# A minibinder against the helical face of Cmr5

A tryptophan sits in the middle of the binding site on Cmr5, a subunit of the CRISPR Cmr complex of Archaeoglobus fulgidus. The helices around it present phenylalanines and small side chains, bordered by charged residues.

Target sequence: MDIREIEQERASFAFKVVSDIKDKYSQNKKVQGKYSSYAEKAPTIILNNGLGATLAFFLSKLEKPIDDVDYKSINPESFGNAENIAYAFLYKHLSTWLAEGNGKDSAFSGLTNGEDPLKYIMEKTAIDVAISTEEALSILNWIKKFAKAMLEEEL

Starting minibinder, 65 residues: SERVEFLEKIIRKIFGDSDDVEFAVSFLKDPSPDSIEVVEDYLEDSNNDELLIVYLKFAEYLKNQ

Predicted complex (target, then binder):
Amino acid sequence: MDIREIEQERASFAFKVVSDIKDKYSQNKKVQGKYSSYAEKAPTIILNNGLGATLAFFLSKLEKPIDDVDYKSINPESFGNAENIAYAFLYKHLSTWLAEGNGKDSAFSGLTNGEDPLKYIMEKTAIDVAISTEEALSILNWIKKFAKAMLEEEL
Amino acid sequence: SERVEFLEKIIRKIFGDSDDVEFAVSFLKDPSPDSIEVVEDYLEDSNNDELLIVYLKFAEYLKNQ
Repeated sequence: MDIREIEQERASFAFKVVSDIKDKYSQNKKVQGKYSSYAEKAPTIILNNGLGATLAFFLSKLEKPIDDVDYKSINPESFGNAENIAYAFLYKHLSTWLAEGNGKDSAFSGLTNGEDPLKYIMEKTAIDVAISTEEALSILNWIKKFAKAMLEEEL
Repeated sequence: SERVEFLEKIIRKIFGDSDDVEFAVSFLKDPSPDSIEVVEDYLEDSNNDELLIVYLKFAEYLKNQ
């Protein structure tokens, strides 16, 4: 698999999911700003605490038990405040990338074969966790770039 | 067009203002196979792979929609 081709898939996914935030929340600078801020900080949290702890932290903001987590069932638009909405989108975007990528017909179809990444890494070897962590950092590099460029800042 | 200007602003916010950026955005208005190849050659020579990736995505987006 071509390294340049995978980066193109990452950029395409990141542009798509940030565009969805902009379209859905064009009139809500707080949601846009919180998402952008959380995406900016997420790589540091992952590097300091690990991917699993970071995903569990995001879920704690949604009051979701780790044993029942399924990124597919999360509906970010159903939450009542901007912080929960932003954490829910970030968890769902990151999880969708790690689980499915851009889908089965794309050059990157995910790492976990549709399993929730938190469940996946809790059951897998240190090597699988390291691969998932590097991929999470790679996609977040693109998500934070597009978020900073496209979303409004809250101040 | 407004769509082209929007995409140019995104590129400038991500990559800043540089000769590479100005060259790439100048070819977004009417992307063609020939103009895309010109931008590819230029950005490959300057080792600006991330800008090239974003340019190719935006050029494809404008050409298809």

All structures and changes in binding described here are computed predictions, not laboratory measurements.

Binder helix 4 lies across that tryptophan, target Trp142, and reaches target Phe15. Helix 1 covers target Phe146 and Ala149, while helix 3 faces target Arg4. Each variant is made from the parent, the best design so far, and its substitutions are carried forward only where stated.

## Helix 4 and its flanks

The first variant changes binder Ile53 to Met and Lys57 to Tyr. Ile53 rests against target Glu7, Gln8 and Trp142, and Lys57 hydrogen-bonds to target Ser12. The variant is a poorer predicted binder. It cannot be placed reliably on the target, so its contacts are unknown. The new side chains may fit badly where the helices meet.

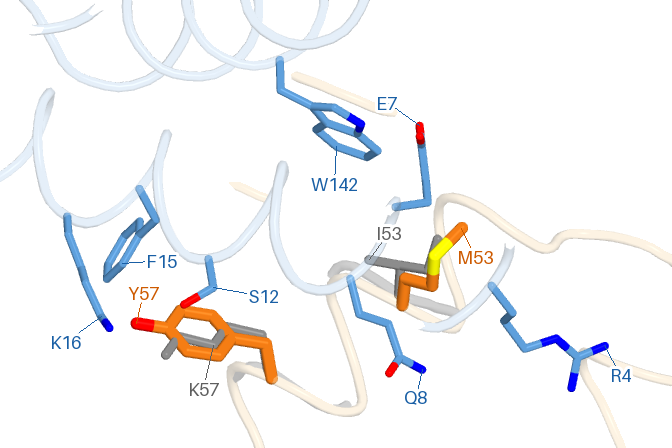
Ile53 to Met and Lys57 to Tyr near target Gln8, Ser12 and Trp142, with old side chains gray, new ones orange and target residues blue. These views use one predicted model apiece and draw its polar contacts as dashes; the text goes by what most predictions agree on, which may be fewer bonds.

Binder Glu44 to Asp shortens a helix 3 side chain that forms a salt bridge with target Arg4, and Lys63 to Arg alters a helix 4 position off the interface. Predicted affinity is about unchanged. Both position 44 and binder Glu40 lose their bridges to Arg4, while helix 1 picks up some packing. Either these bridges contribute little or the new packing compensates.

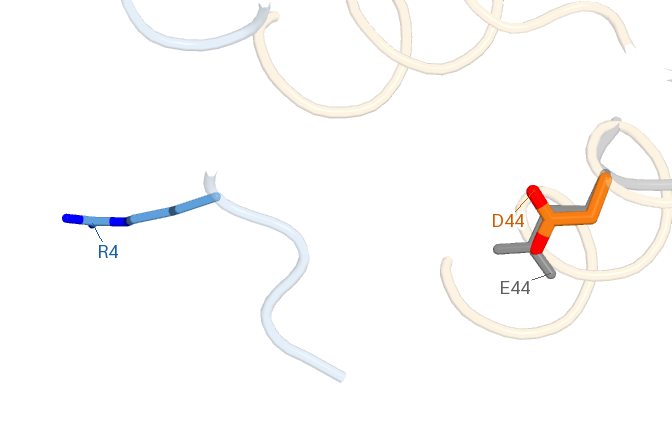
Glu44 to Asp beside target Arg4.

Near the end of helix 4, binder Tyr61, which has no lasting contact with the target, changes to Met. Predicted affinity increases, and this variant becomes the parent. Met61 lies against target Phe15, probably because its flexible, nonpolar chain can settle on the ring in a way the rigid tyrosine cannot.

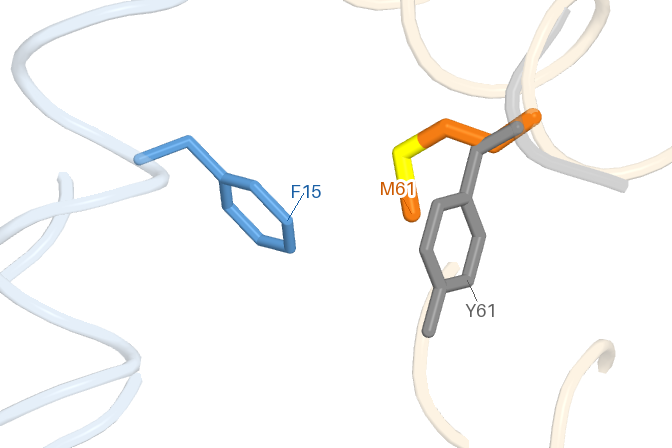
Tyr61 to Met beside target Phe15.

On binder helix 1, Phe6 to Leu replaces a ring that leans on target Lys22. The variant ranks about level with the parent. Leu6 makes no persistent contact, which suggests that the packing on Lys22 is dispensable.

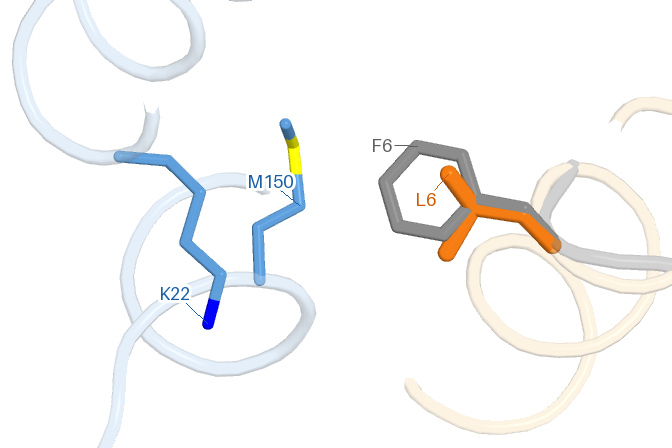
Phe6 to Leu with target Lys22 and Met150.

Binder Val54 to Phe enlarges a helix 4 residue that sits directly on target Trp142. Predicted affinity decreases sharply, and no reliable binding arrangement emerges. Valine is compact, and there is probably no room for a phenyl ring between the helix and the tryptophan.

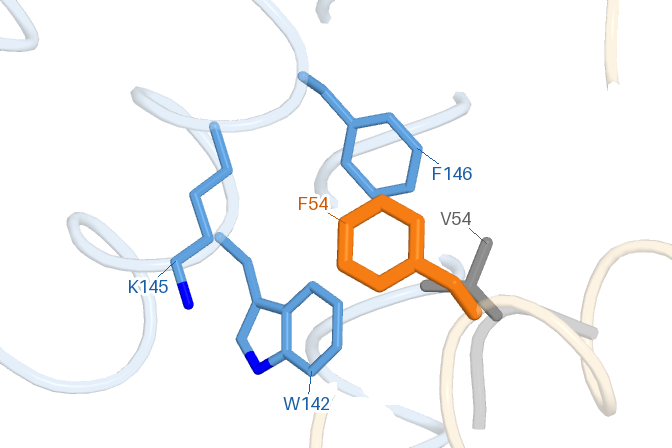
Val54 to Phe with target Trp142, Lys145 and Phe146.

The next variant combines binder Glu5 to Arg, Leu7 to Tyr and Ile53 to Thr. In the parent, Glu5 is off the interface, Leu7 grazes target Phe15, and Ile53 touches target Arg4, Glu7, Gln8 and Trp142. The combination ranks far worse. Arg5 and Tyr7 add no contacts, and Thr53 keeps only Gln8. Thinner packing around Trp142 may be costly in this setting, but the effects of the substitutions cannot be separated.

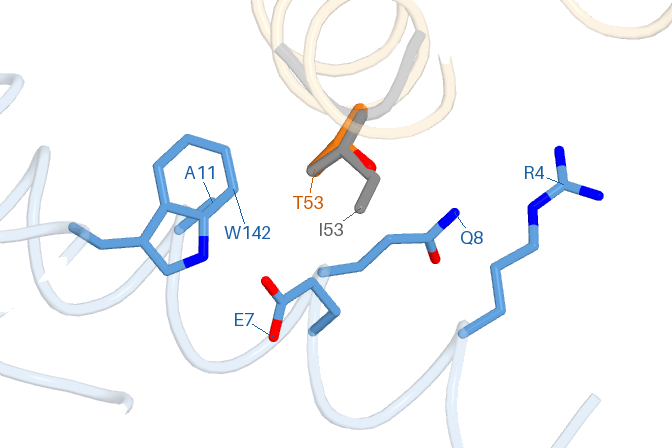
Ile53 to Thr among target Arg4, Glu7, Gln8 and Trp142.

Binder Ile53 to Thr now comes with Lys57 to Leu, replacing the same isoleucine and the lysine that hydrogen-bonds to target Ser12. This is a far better predicted binder and becomes the parent. Leu57 covers target Ala11, Ser12 and Phe15. Thr53 touches target Glu7, Gln8 and Trp142, with a backbone hydrogen bond to Gln8, and binder Val54 reaches target Phe146. Leucine plausibly suits this largely nonpolar patch better than a charged lysine, although the gain belongs to the pair.

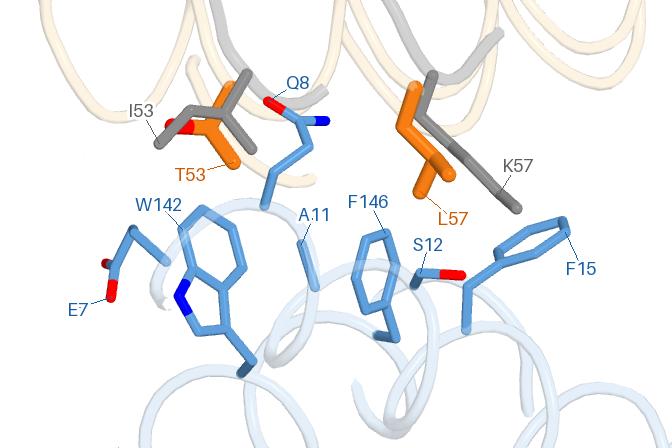
Ile53 to Thr and Lys57 to Leu with target Gln8, Ala11, Ser12, Phe15 and Trp142.

## The rim and the surface beyond it

Binder Leu56 to Asn makes a helix 4 position polar where it only brushes target Gln8. Predicted affinity stays about the same. Asn56 brushes Gln8 just as lightly, so this position seems too peripheral to need a hydrophobic side chain.

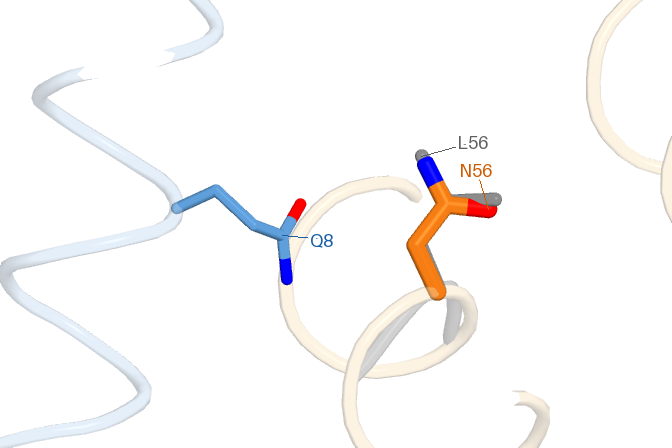
Leu56 to Asn beside target Gln8.

Arg3 to Leu and Lys9 to Ser on helix 1, with Leu62 to Val on helix 4, all replace binder residues that lack stable target contacts. The variant ranks slightly better and is the new parent. None of the new residues engages the target either, so the contacts do not explain the small gain.

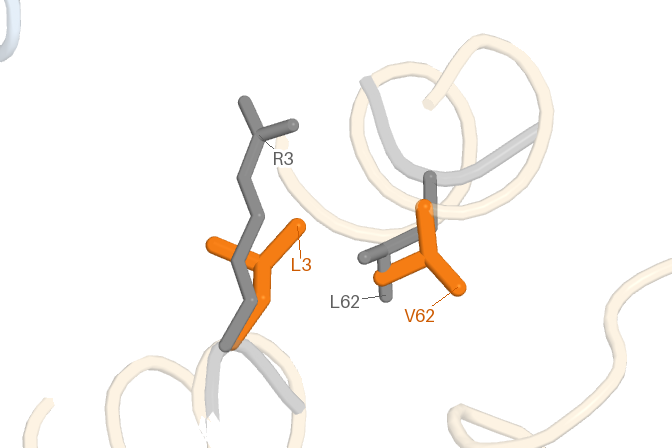
Arg3 to Leu and Leu62 to Val, with no target residue close enough to draw.

Binder Asp34 to Ala removes a charge from a part of helix 3 away from the target. The ranking hardly moves. Ala34 also stays clear of the interface, which probably explains the tolerance.

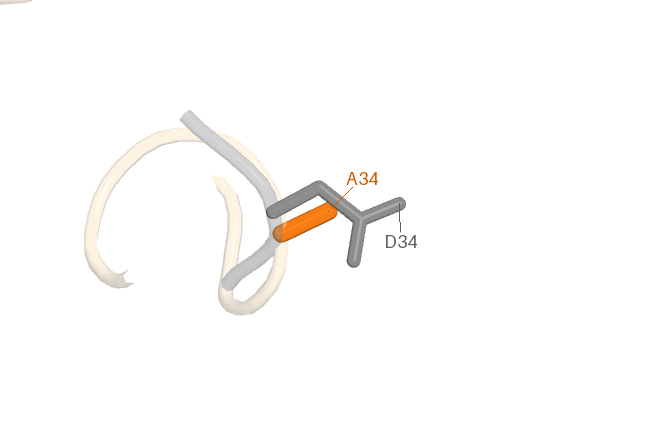
Asp34 to Ala, with no target residue close enough to draw.

## Helices 1 and 4 around the aromatic patch

Binder Ile14 to Gln alters a helix 1 residue nestled against target Lys145, Phe146 and Ala149. Predicted affinity decreases. Gln14 retains only Lys145, and packing gained elsewhere does not make up the difference. A polar amide is likely a poor partner for the phenyl ring and alanine methyl group.

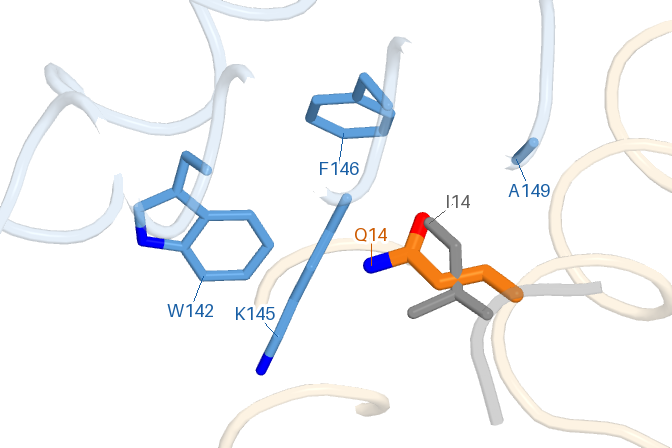
Ile14 to Gln with target Lys145, Phe146 and Ala149.

Another variant carries binder Phe6 to Glu, Asp20 to Glu and Thr53 to Val. Phe6 rests on target Lys22, Asp20 is off the interface on helix 2, and Thr53 meets target Glu7, Gln8 and Trp142. It ranks much like the parent. Glu6 scarcely reaches Lys22, and Val53 keeps the threonine's packing partners without the hydrogen bond. Since valine and threonine are similar in shape, fit may matter more here than that bond.

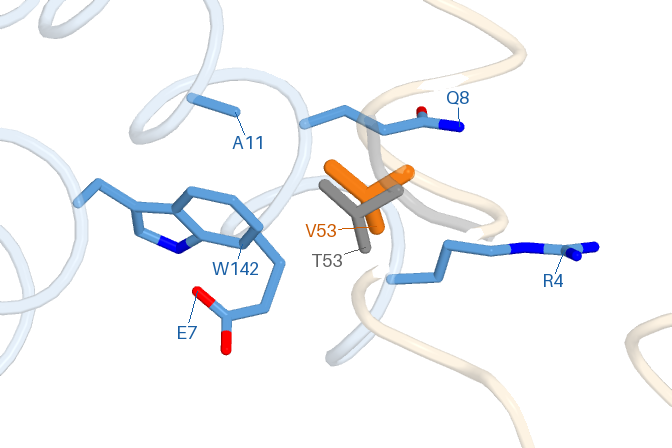
Thr53 to Val with target Glu7, Gln8 and Trp142.

Binder Leu7 to Tyr, Val38 to Ala and Glu44 to Thr come together. Leu7 now lies against target Phe15, Val38 has no regular target partner, and Glu44 pairs with target Arg4. Predicted affinity is essentially unchanged. Tyr7 keeps the Phe15 contact, while Thr44 gives up the salt bridge. Position 7 appears to have room for a ring, and the bridge again looks optional.

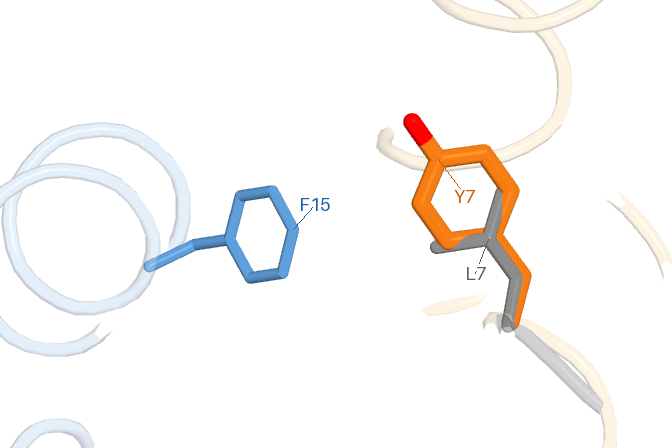
Leu7 to Tyr beside target Phe15.

Binder Thr53 to Pro replaces the residue that touches target Glu7, Gln8 and Trp142 and shares a backbone hydrogen bond with Gln8. The result is a far poorer predicted binder. Pro53 loses Gln8 entirely, binder Leu57 leaves target Ala11, and the bridge to target Arg4 breaks. Proline lacks an amide hydrogen and constrains the backbone, so it probably distorts helix 4.

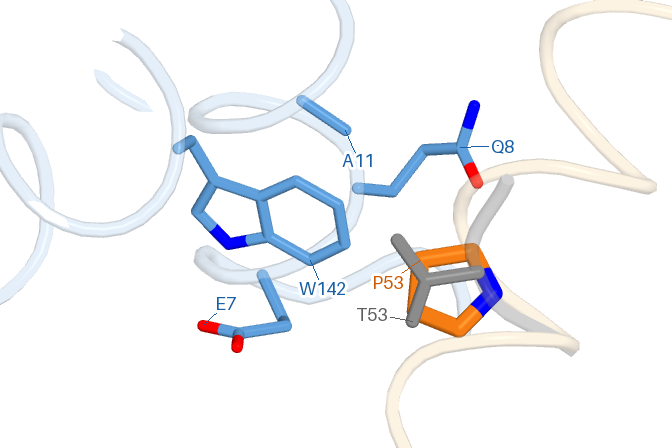
Thr53 to Pro with target Glu7, Gln8, Ala11 and Trp142.

On binder helix 1, Lys13 to Glu accompanies Ile14 to Tyr. Both old residues touch target Ala149, and Ile14 also meets target Lys145 and Phe146. The variant ranks far worse. Glu13 stays on Ala149, but Tyr14 trades it for target Trp142, and binder Phe6 and Leu7 lose their contacts. The bulky tyrosine may lever helix 1 out of place, though the charge reversal could also contribute.

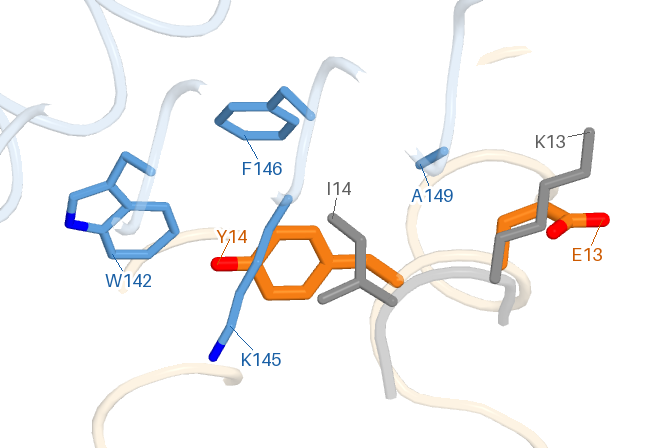
Ile14 to Tyr and Lys13 to Glu with target Trp142, Lys145, Phe146 and Ala149.

Binder Leu57 to Asp puts a carboxylate where leucine spans target Ala11, Ser12 and Phe15. Predicted affinity decreases steeply. Asp57 touches only Ser12. The likely costs are lost hydrophobic packing and the removal of water from a charge that has no opposite charge to pair with.

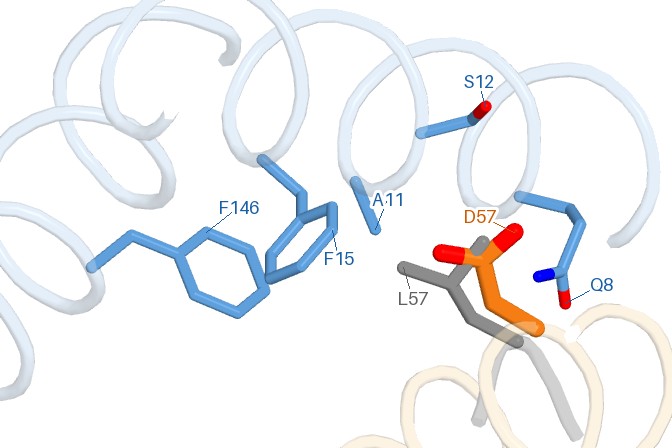
Leu57 to Asp with target Ala11, Ser12 and Phe15.

Binder Leu7 to Arg is combined with Glu40 to Thr and Glu50 to Val. Leu7 contacts target Phe15, and Glu40 grazes target Arg4. Glu50, on helix 4, rests on target Trp142, hydrogen-bonds to target Asn141 and forms a salt bridge with target Lys145, despite the like charge of target Glu7 nearby. This variant is a far poorer predicted binder, with no trustworthy placement on the target. Losing the polar contacts of Glu50 is a plausible cause, as is bringing a charge next to Phe15, but neither is tested alone.

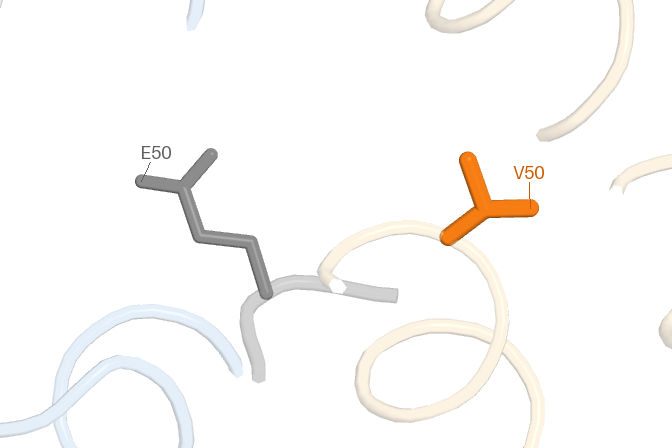
Glu50 to Val, with the old binder laid onto the new pose and no target residue close enough to draw.

## The whole interface

The best design overall carries Arg3 to Leu, Lys9 to Ser, Ile53 to Thr, Lys57 to Leu, Tyr61 to Met and Leu62 to Val. It ranks far better than the start, and its interface is confidently predicted.

Final sequence: SELVEFLESIIRKIFGDSDDVEFAVSFLKDPSPDSIEVVEDYLEDSNNDELLTVYLLFAEMVKNQ

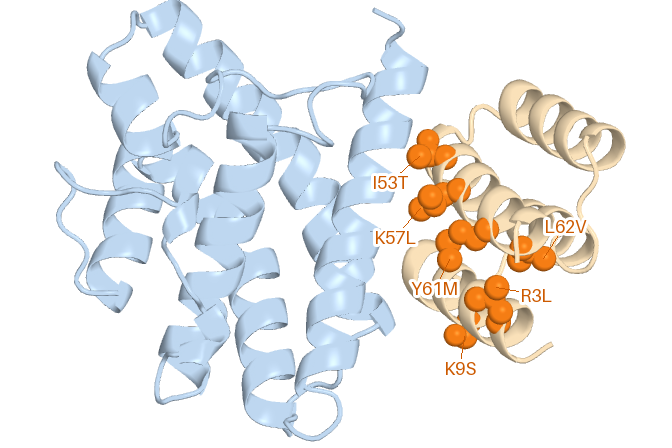
The final complex, with the target pale blue, the binder pale orange and side chains that differ from the start as orange spheres.

The predictions favor closely fitting, mostly nonpolar side chains over target Trp142, Phe146 and Phe15. On binder helix 4, that means a compact valine at 54, leucine at 57 together with threonine or valine at 53, and methionine at 61. On helix 1, they favor isoleucine at 14. Binder Ile10 and Phe58 also contact the aromatic patch, though neither is varied, and Glu50 looks worth keeping for its polar contacts with target Asn141 and Lys145.

The rim allows more freedom, including binder positions 6 and 56 and the salt bridges to target Arg4. The predictions argue against a large ring at 54, proline at 53, aspartate at 57 and a polar side chain at 14, and, less certainly, against extra bulk at 14.